A phenylalanine on a short helix of the host range and adsorption protein lay at the centre of this site, touched by all three helices of a 64-residue minibinder. No design here was made or assayed, so all structures and binding effects are predictions.

Target: MDARFFLKEPGEPTEGIDRLMKAHWITNPAFHRYHTYEGWLSTVRELIESNYRAEGFLVGTSGQAFAATIWMPVLDLHYGEVAYPIAHVVDPFWQGNVEVLRSVSKLRRECVYHLGVDRYLDVKHISDREQRQRLRSING

Starting binder: EENVYAQYRRLLSRLPPEKRERFRSAMQPAMARLLDSDDGGGLSDEEIRRRLRRAMERNFRRLA

Backbone model:
């Protein structure tokens, strides 16, 4: 597997996420409740491409991403300047692979570091109505 | 109806621990193969799901 990293300015396109987003759409019907696929993908792209951001990808032999971690700096009312996840996704059939999970965590750390911050919001989707955010540090 | 990811997790948990990595490895390329064969609408999402389920069942039977 191959890791790729980019710093992007607002307006610069993101590349290589379409297949990964489709995989999540197909396997997880929760997204269908509030979106069409085209609307959902368009929203995801707009959120990514409208921001200064760090993009990390793991790519397979096909050249398509099977994991993406994409972060932007935000100013949070409670925590100050931190990194916020625009997307942090692993192909559903790669999620149990320990080496992939370790590599994605390393990419996240690199994204946060290159955004010039040392803390990030770890966002978990608990249910279709709840999200949990936890402040974490790349330094432990 | 059980979603595709839920089925994957259930079948994985039913395999002996020593066979689980083989099942994961067999399934890791499955989504990319189907999406790369999709010529911009040749396969519906439901057909892709059906093929994923069959691939999971085939690999589970081989390993169980």
């Amino acid at each position: 597997m191959d890791a790729r990293f980019f710093l992007k300015e607002p307006g610069e396109p993101t590349e290589g996420i379409d297949r990964l987003m489709k995989a999540h759409w197909i396997t997880n019907p929760a997204f269908h409740r509030y979106h069409t696929y085209e609307g959902w993908l368009s929203t995801v792209r707009e959120l990514i491409e409208s921001n200064y951001r760090a993009e990390g990808f793991l790519v397979g032999t096909s050249g398509q991403a099977f994991a993406a971690t994409i972060w932007m700096p935000v100013l949070d009312l409670h925590y100050g300047e931190v990194a916020y996840p625009i997307a942090h996704v692993v192909d559903p059939f790669w999620q149990g692979n320990v080496e992939v999970l370790r590599s994605v965590s390393k990419l996240r750390r690199e994204c946060v570091y290159h955004l010039g911050v040392d803390r990030y919001l770890d966002v978990k989707h608990i249910s279709d109505r709840e999200q949990r955010q936890r402040l974490r540090s790349i330094n432990g | 109806e059980e979603n595709v990811y839920a089925q994957y997790r259930r079948l994985l948990s039913r395999l002996p621990p020593e066979k689980r990595e083989r099942f994961r490895s067999a399934m890791q390329p499955a989504m990319a193969r189907l999406l790369d064969s999709d010529d911009g609408g040749g396969l519906s999402d439901e057909e892709i799901r059906r093929r994923l389920r069959r691939a999971m069942e085939r690999n589970f039977r081989r390993l169980a």

Initially, binder Y8, M27, M31 and L52 surrounded that residue, target F93. Nearby, binder L35 lay against target R19 and K22, which formed salt bridges with binder D36 and D45, respectively. Each trial changed the best binder so far, called the parent, and was judged against it. Only improvements were carried forward.

Trial 1 made L35Q, D36T and D45E, which were expected to hurt binding badly. No reliable binding pose emerged. Making the leucine polar and removing an acid probably weakened the hold on target R19 and K22.

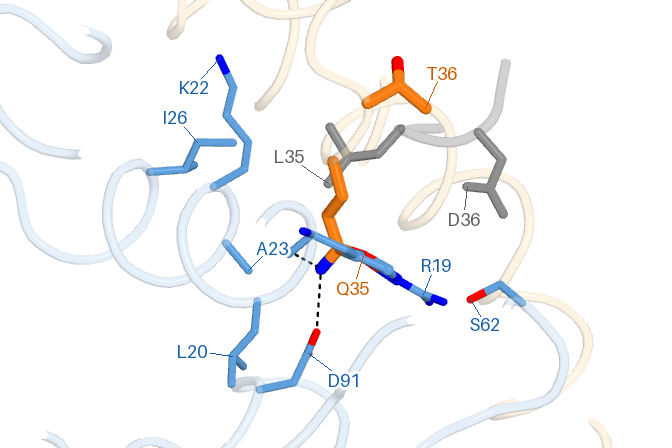
L35Q and D36T near target R19 and K22, with old side chains gray, new ones orange and target residues blue. Here and below, any dashes link polar atoms that lie close in one sampled model; the text goes by what most predictions agree on, which may be fewer bonds.

In trial 2, R24A, I48V and L52A were expected to hurt severely. The original side chains had touched target G96, I26 and F93, respectively. Shortening all three plausibly left gaps, and the binder could not be placed with confidence.

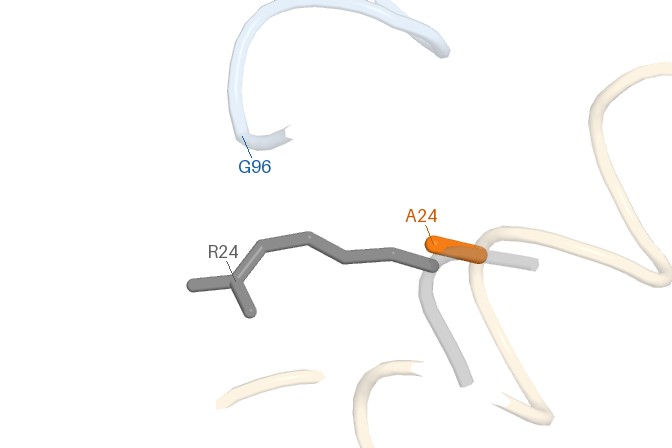
R24A beside target G96.

Trial 3 combined Y8S, Q28W and L35W, with heavy harm expected. The pose became uncertain. Serine removed a ring from beside target F93, while the tryptophans may have crowded target W94 and R19.

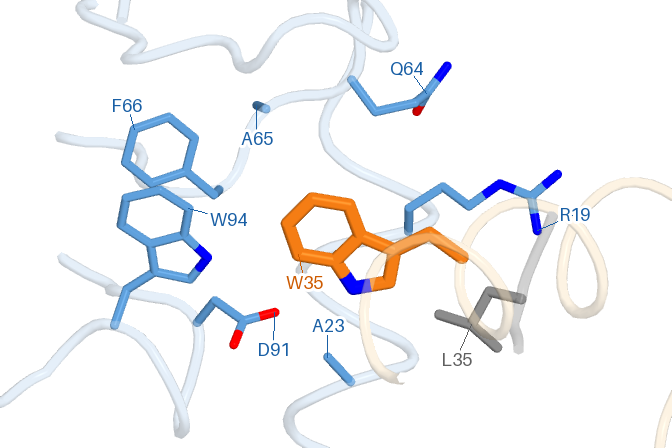
L35W, overlaid on the parent's pose, near target R19, A23 and F66.

V4L, L35M and L52E, in trial 4, were expected to hurt greatly. No dependable complex was predicted. A charge where leucine had met target F93 was a plausible cause, though the changes facing target T27, R19 and K22 may have contributed.

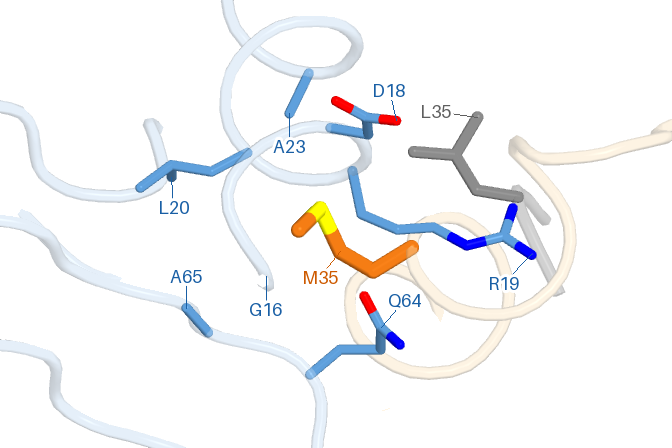
L35M, overlaid on the parent's pose, near target R19, L20 and A23.

Trial 5 introduced E21D, M27F and D36S, which were expected to hurt. The binder's placement was unresolved. Serine could not replace the salt bridge to target R19, and a rigid ring may have suited target F93 less than flexible methionine.

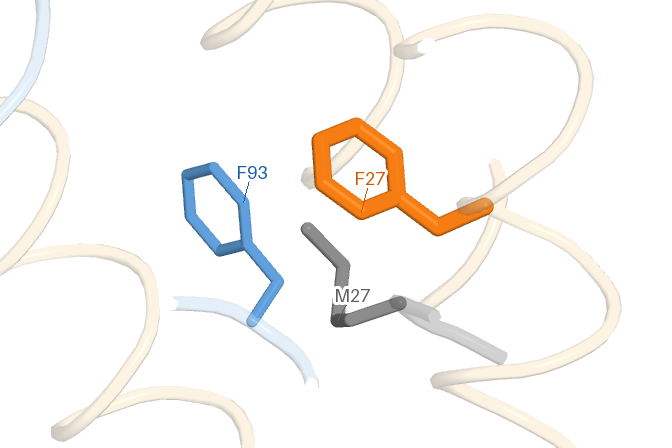
M27F beside target F93.

In trial 6, N3P, A32S and D39E were expected to help, and the variant became the parent. Proline kept the contact with target P29, serine added a hydrogen bond to target R19, and glutamate had no lasting partner. Binder Y5 gained packing and a backbone-to-backbone hydrogen bond with target T27, perhaps because proline steadied the start of the first helix.

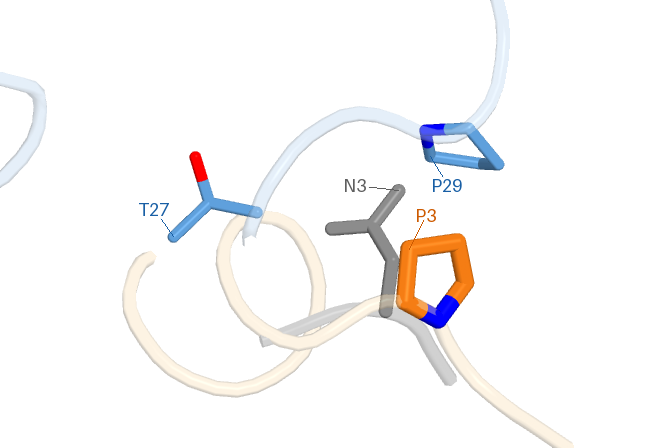
N3P beside target T27 and P29.

Trial 7 brought Q7M, Y8W and E21D, together expected to hurt. Tryptophan stayed against target F93 and hydrogen-bonded to the backbone of target P92, aspartate bonded to target N97, and methionine made no stable contact. Binder Q28 lost its hydrogen bonds to target W94 and N97, a possible but unproven cost.

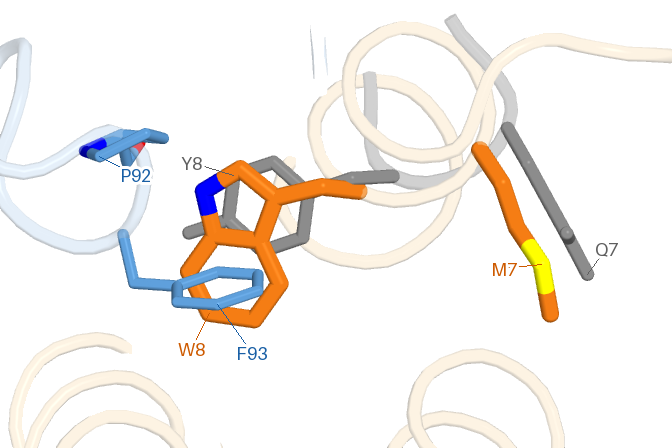
Y8W and Q7M with target P92 and F93.

Y8W, A30V and D38A, in trial 8, were expected to help greatly and were carried forward. The indole again met target F93 and bonded to the backbone of target P92, while the other two positions stayed off the interface. Binder E21, R24 and Q28 gained hydrogen bonds to target N97, Q95 and F93, respectively. Trial 7 had shared both the tryptophan and the lost bonds of binder Q28, so neither explained the opposite outcomes.

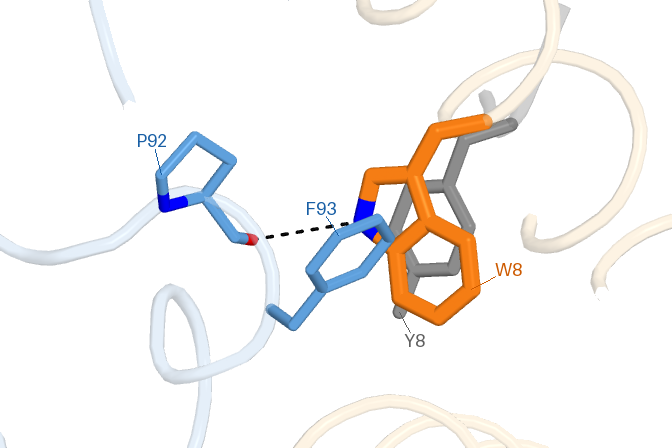
Y8W beside target P92 and F93.

Trial 9 made Q7M, E21D and E57V, with little difference expected, so the parent stayed. The shorter acid kept the hydrogen bond to target N97, and the other two positions made no lasting contact. Binder R24 gained packing with target N97, while binder M56 lost touch with target F93.

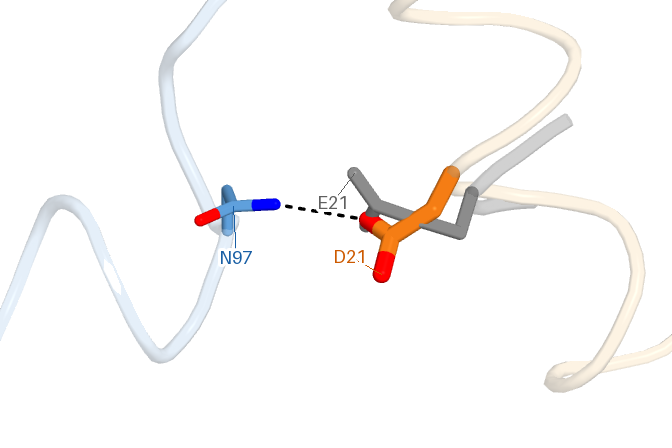
E21D beside target N97.

In trial 10, R24H, L35F and L52F were expected to hurt badly. No trustworthy pose remained. Histidine probably lacked arginine's reach to the backbone of target Q95, and the phenylalanines may have fitted poorly in spaces that had held leucines.

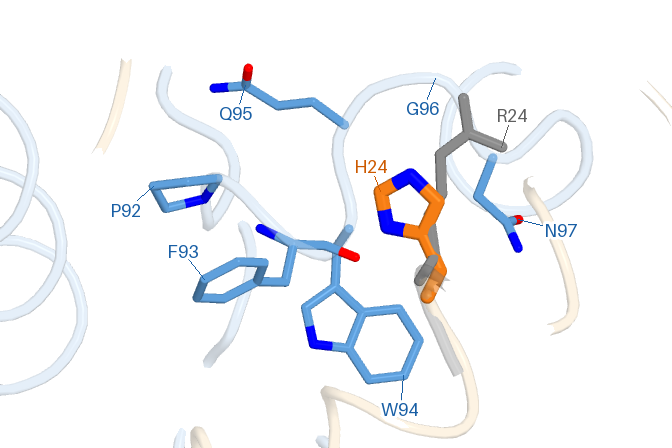
R24H, overlaid on the parent's pose, near target Q95, G96 and N97.

Trial 11 combined W8L, L35N and I48L, and was expected to hurt severely. The binder found no clear position. Losing the indole beside target F93 and putting a short polar group against target R19 and K22 likely weakened two patches at once.

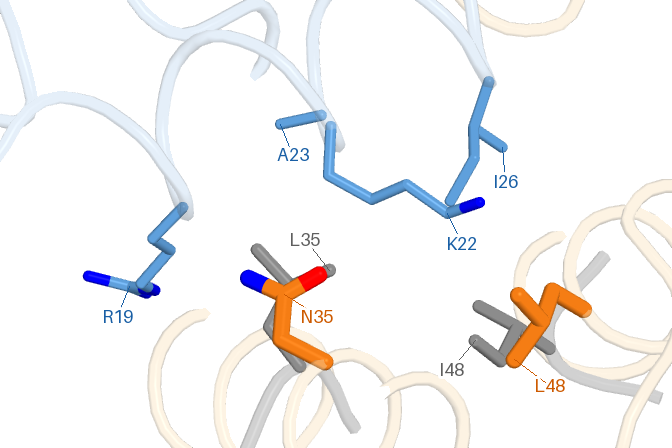
L35N and I48L near target R19, K22 and I26.

For R9Y, E21R and L35K in trial 12, the expected harm was large. The complex could not be modelled reliably. Lysine may have been repelled by target R19 and K22, and arginine replaced the acid that had bonded to target N97.

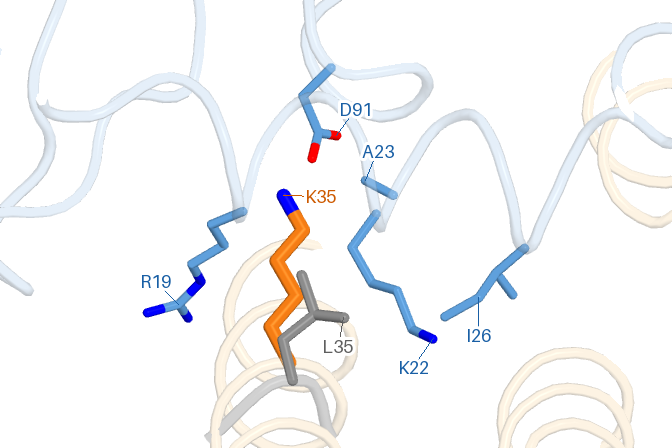
L35K, overlaid on the parent's pose, near target R19 and K22.

Trial 13 made W8Y, M31F and S44D, which were expected to hurt greatly. Tyrosine still met target F93 but lost the bond to target P92, and aspartate stayed off the interface. Phenylalanine kept methionine's contacts with target A23 and F93 and also reached target T27 and D91. Its bulk may have shifted the binder, whose R24 lost its bond to target Q95 as its L35 and M56 left target K22 and F93.

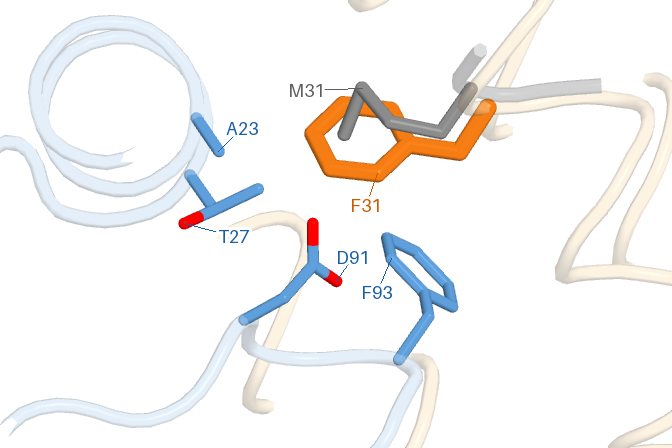
M31F among target A23, T27, D91 and F93.

In trial 14, R9Q, E21D and P29A were expected to help greatly, giving a new parent. Aspartate kept the bond to target N97 and now touched target W94. Binder R24 moved from target G96 onto target F93 and W94, bonding to the former's backbone, while binder W8 and Q28 each lost a hydrogen bond. E21D had brought no gain in earlier combinations, so the two noncontacting changes may have mattered, perhaps because removing proline relaxed the second helix.

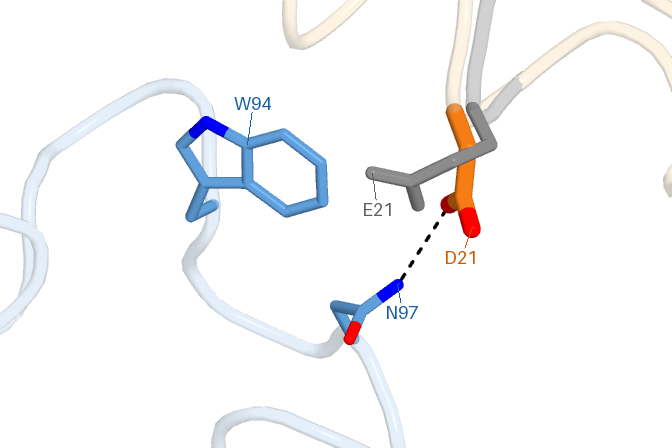
E21D near target W94 and N97, with the old binder overlaid on the new pose.

Y5L, E39D and I48V, in trial 15, were expected to leave binding about the same and were not kept. Leucine traded tyrosine's contacts with target T27, P92 and Q95 for one with target N28. Aspartate preserved the salt bridge that binder E39 had by then formed with target R19, and valine still reached target I26.

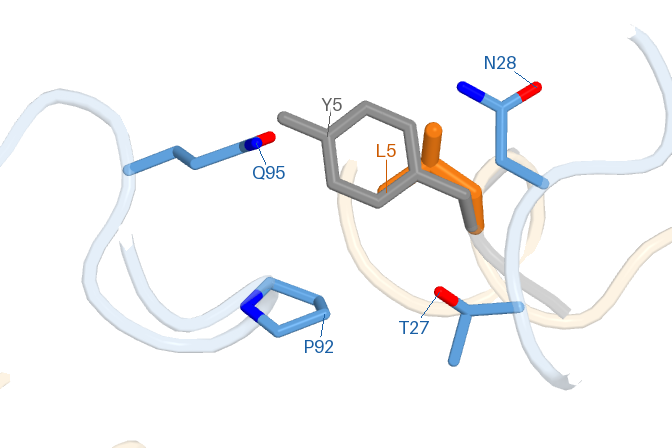
Y5L near target T27, N28, P92 and Q95.

Trial 16 introduced Q28M, D45L and L52M, which were expected to hurt. Binder M28 packed much as glutamine had but lacked its hydrogen bonds to target A65 and W94. Binder L45 gave up the salt bridge to target K22 and the hydrogen bond to target W25. Closer contact between binder M52 and target F93 apparently did not compensate.

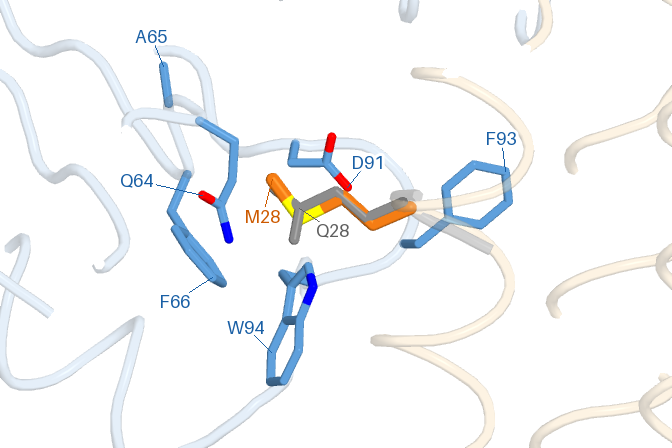
Q28M among target Q64, F66, D91 and W94.

In trial 17, V4D, S32Y and E39F were expected to hurt. Tyrosine engaged target R19, Q64 and A65, but phenylalanine exchanged a salt bridge with target R19 for packing against target K22. Binder positions 3 to 5 lost their contacts with target P29 and T27, possibly because aspartate could not pack like valine.

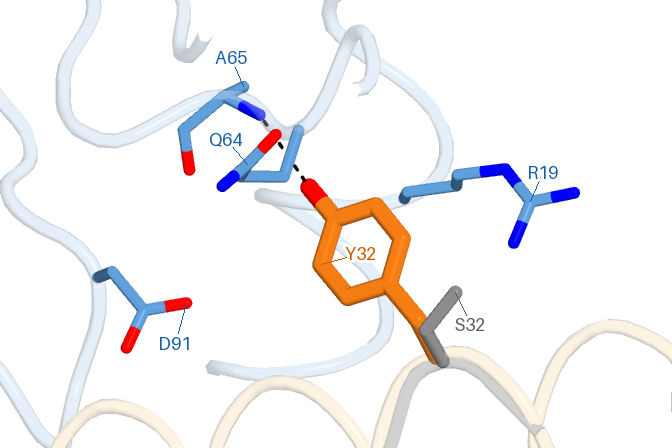
S32Y near target R19, Q64 and A65.

The best design came from trial 14 and was predicted to bind far better than the start. It carried N3P, Y8W, R9Q, E21D, P29A, A30V, A32S, D38A and D39E.

Final binder: EEPVYAQWQRLLSRLPPEKRDRFRSAMQAVMSRLLDSAEGGGLSDEEIRRRLRRAMERNFRRLA

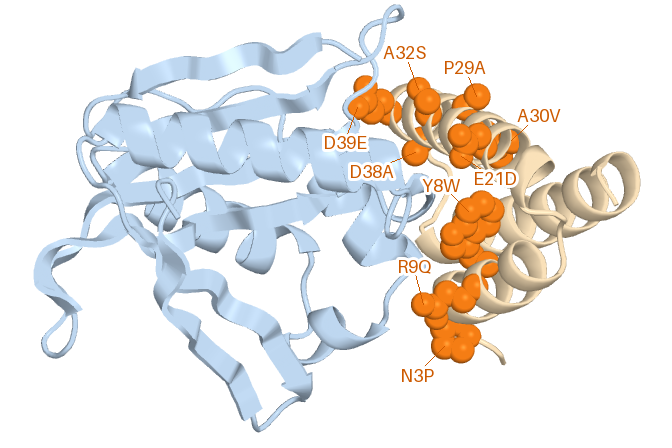
The final complex, with the target pale blue, the binder pale orange and side chains differing from the start as orange spheres.

Because changes came in threes, preferences at single positions remained inferences. The predictions favored a hydrophobic cradle for target F93, built from binder W8, M27 and M31, and a branched aliphatic residue at binder position 48 against target I26. Around it they favored binder P3 and V4 against target P29 and T27, and an acid at binder position 21, arginine at 24 and glutamine at 28 for hydrogen bonds near target W94. Target R19 and K22 were best met by binder L35, supported by acids at 36, 39 and 45. The predictions disfavored combinations that put phenylalanine at binder position 27 or 31 or removed those acids, and every combination that replaced binder L35 or L52.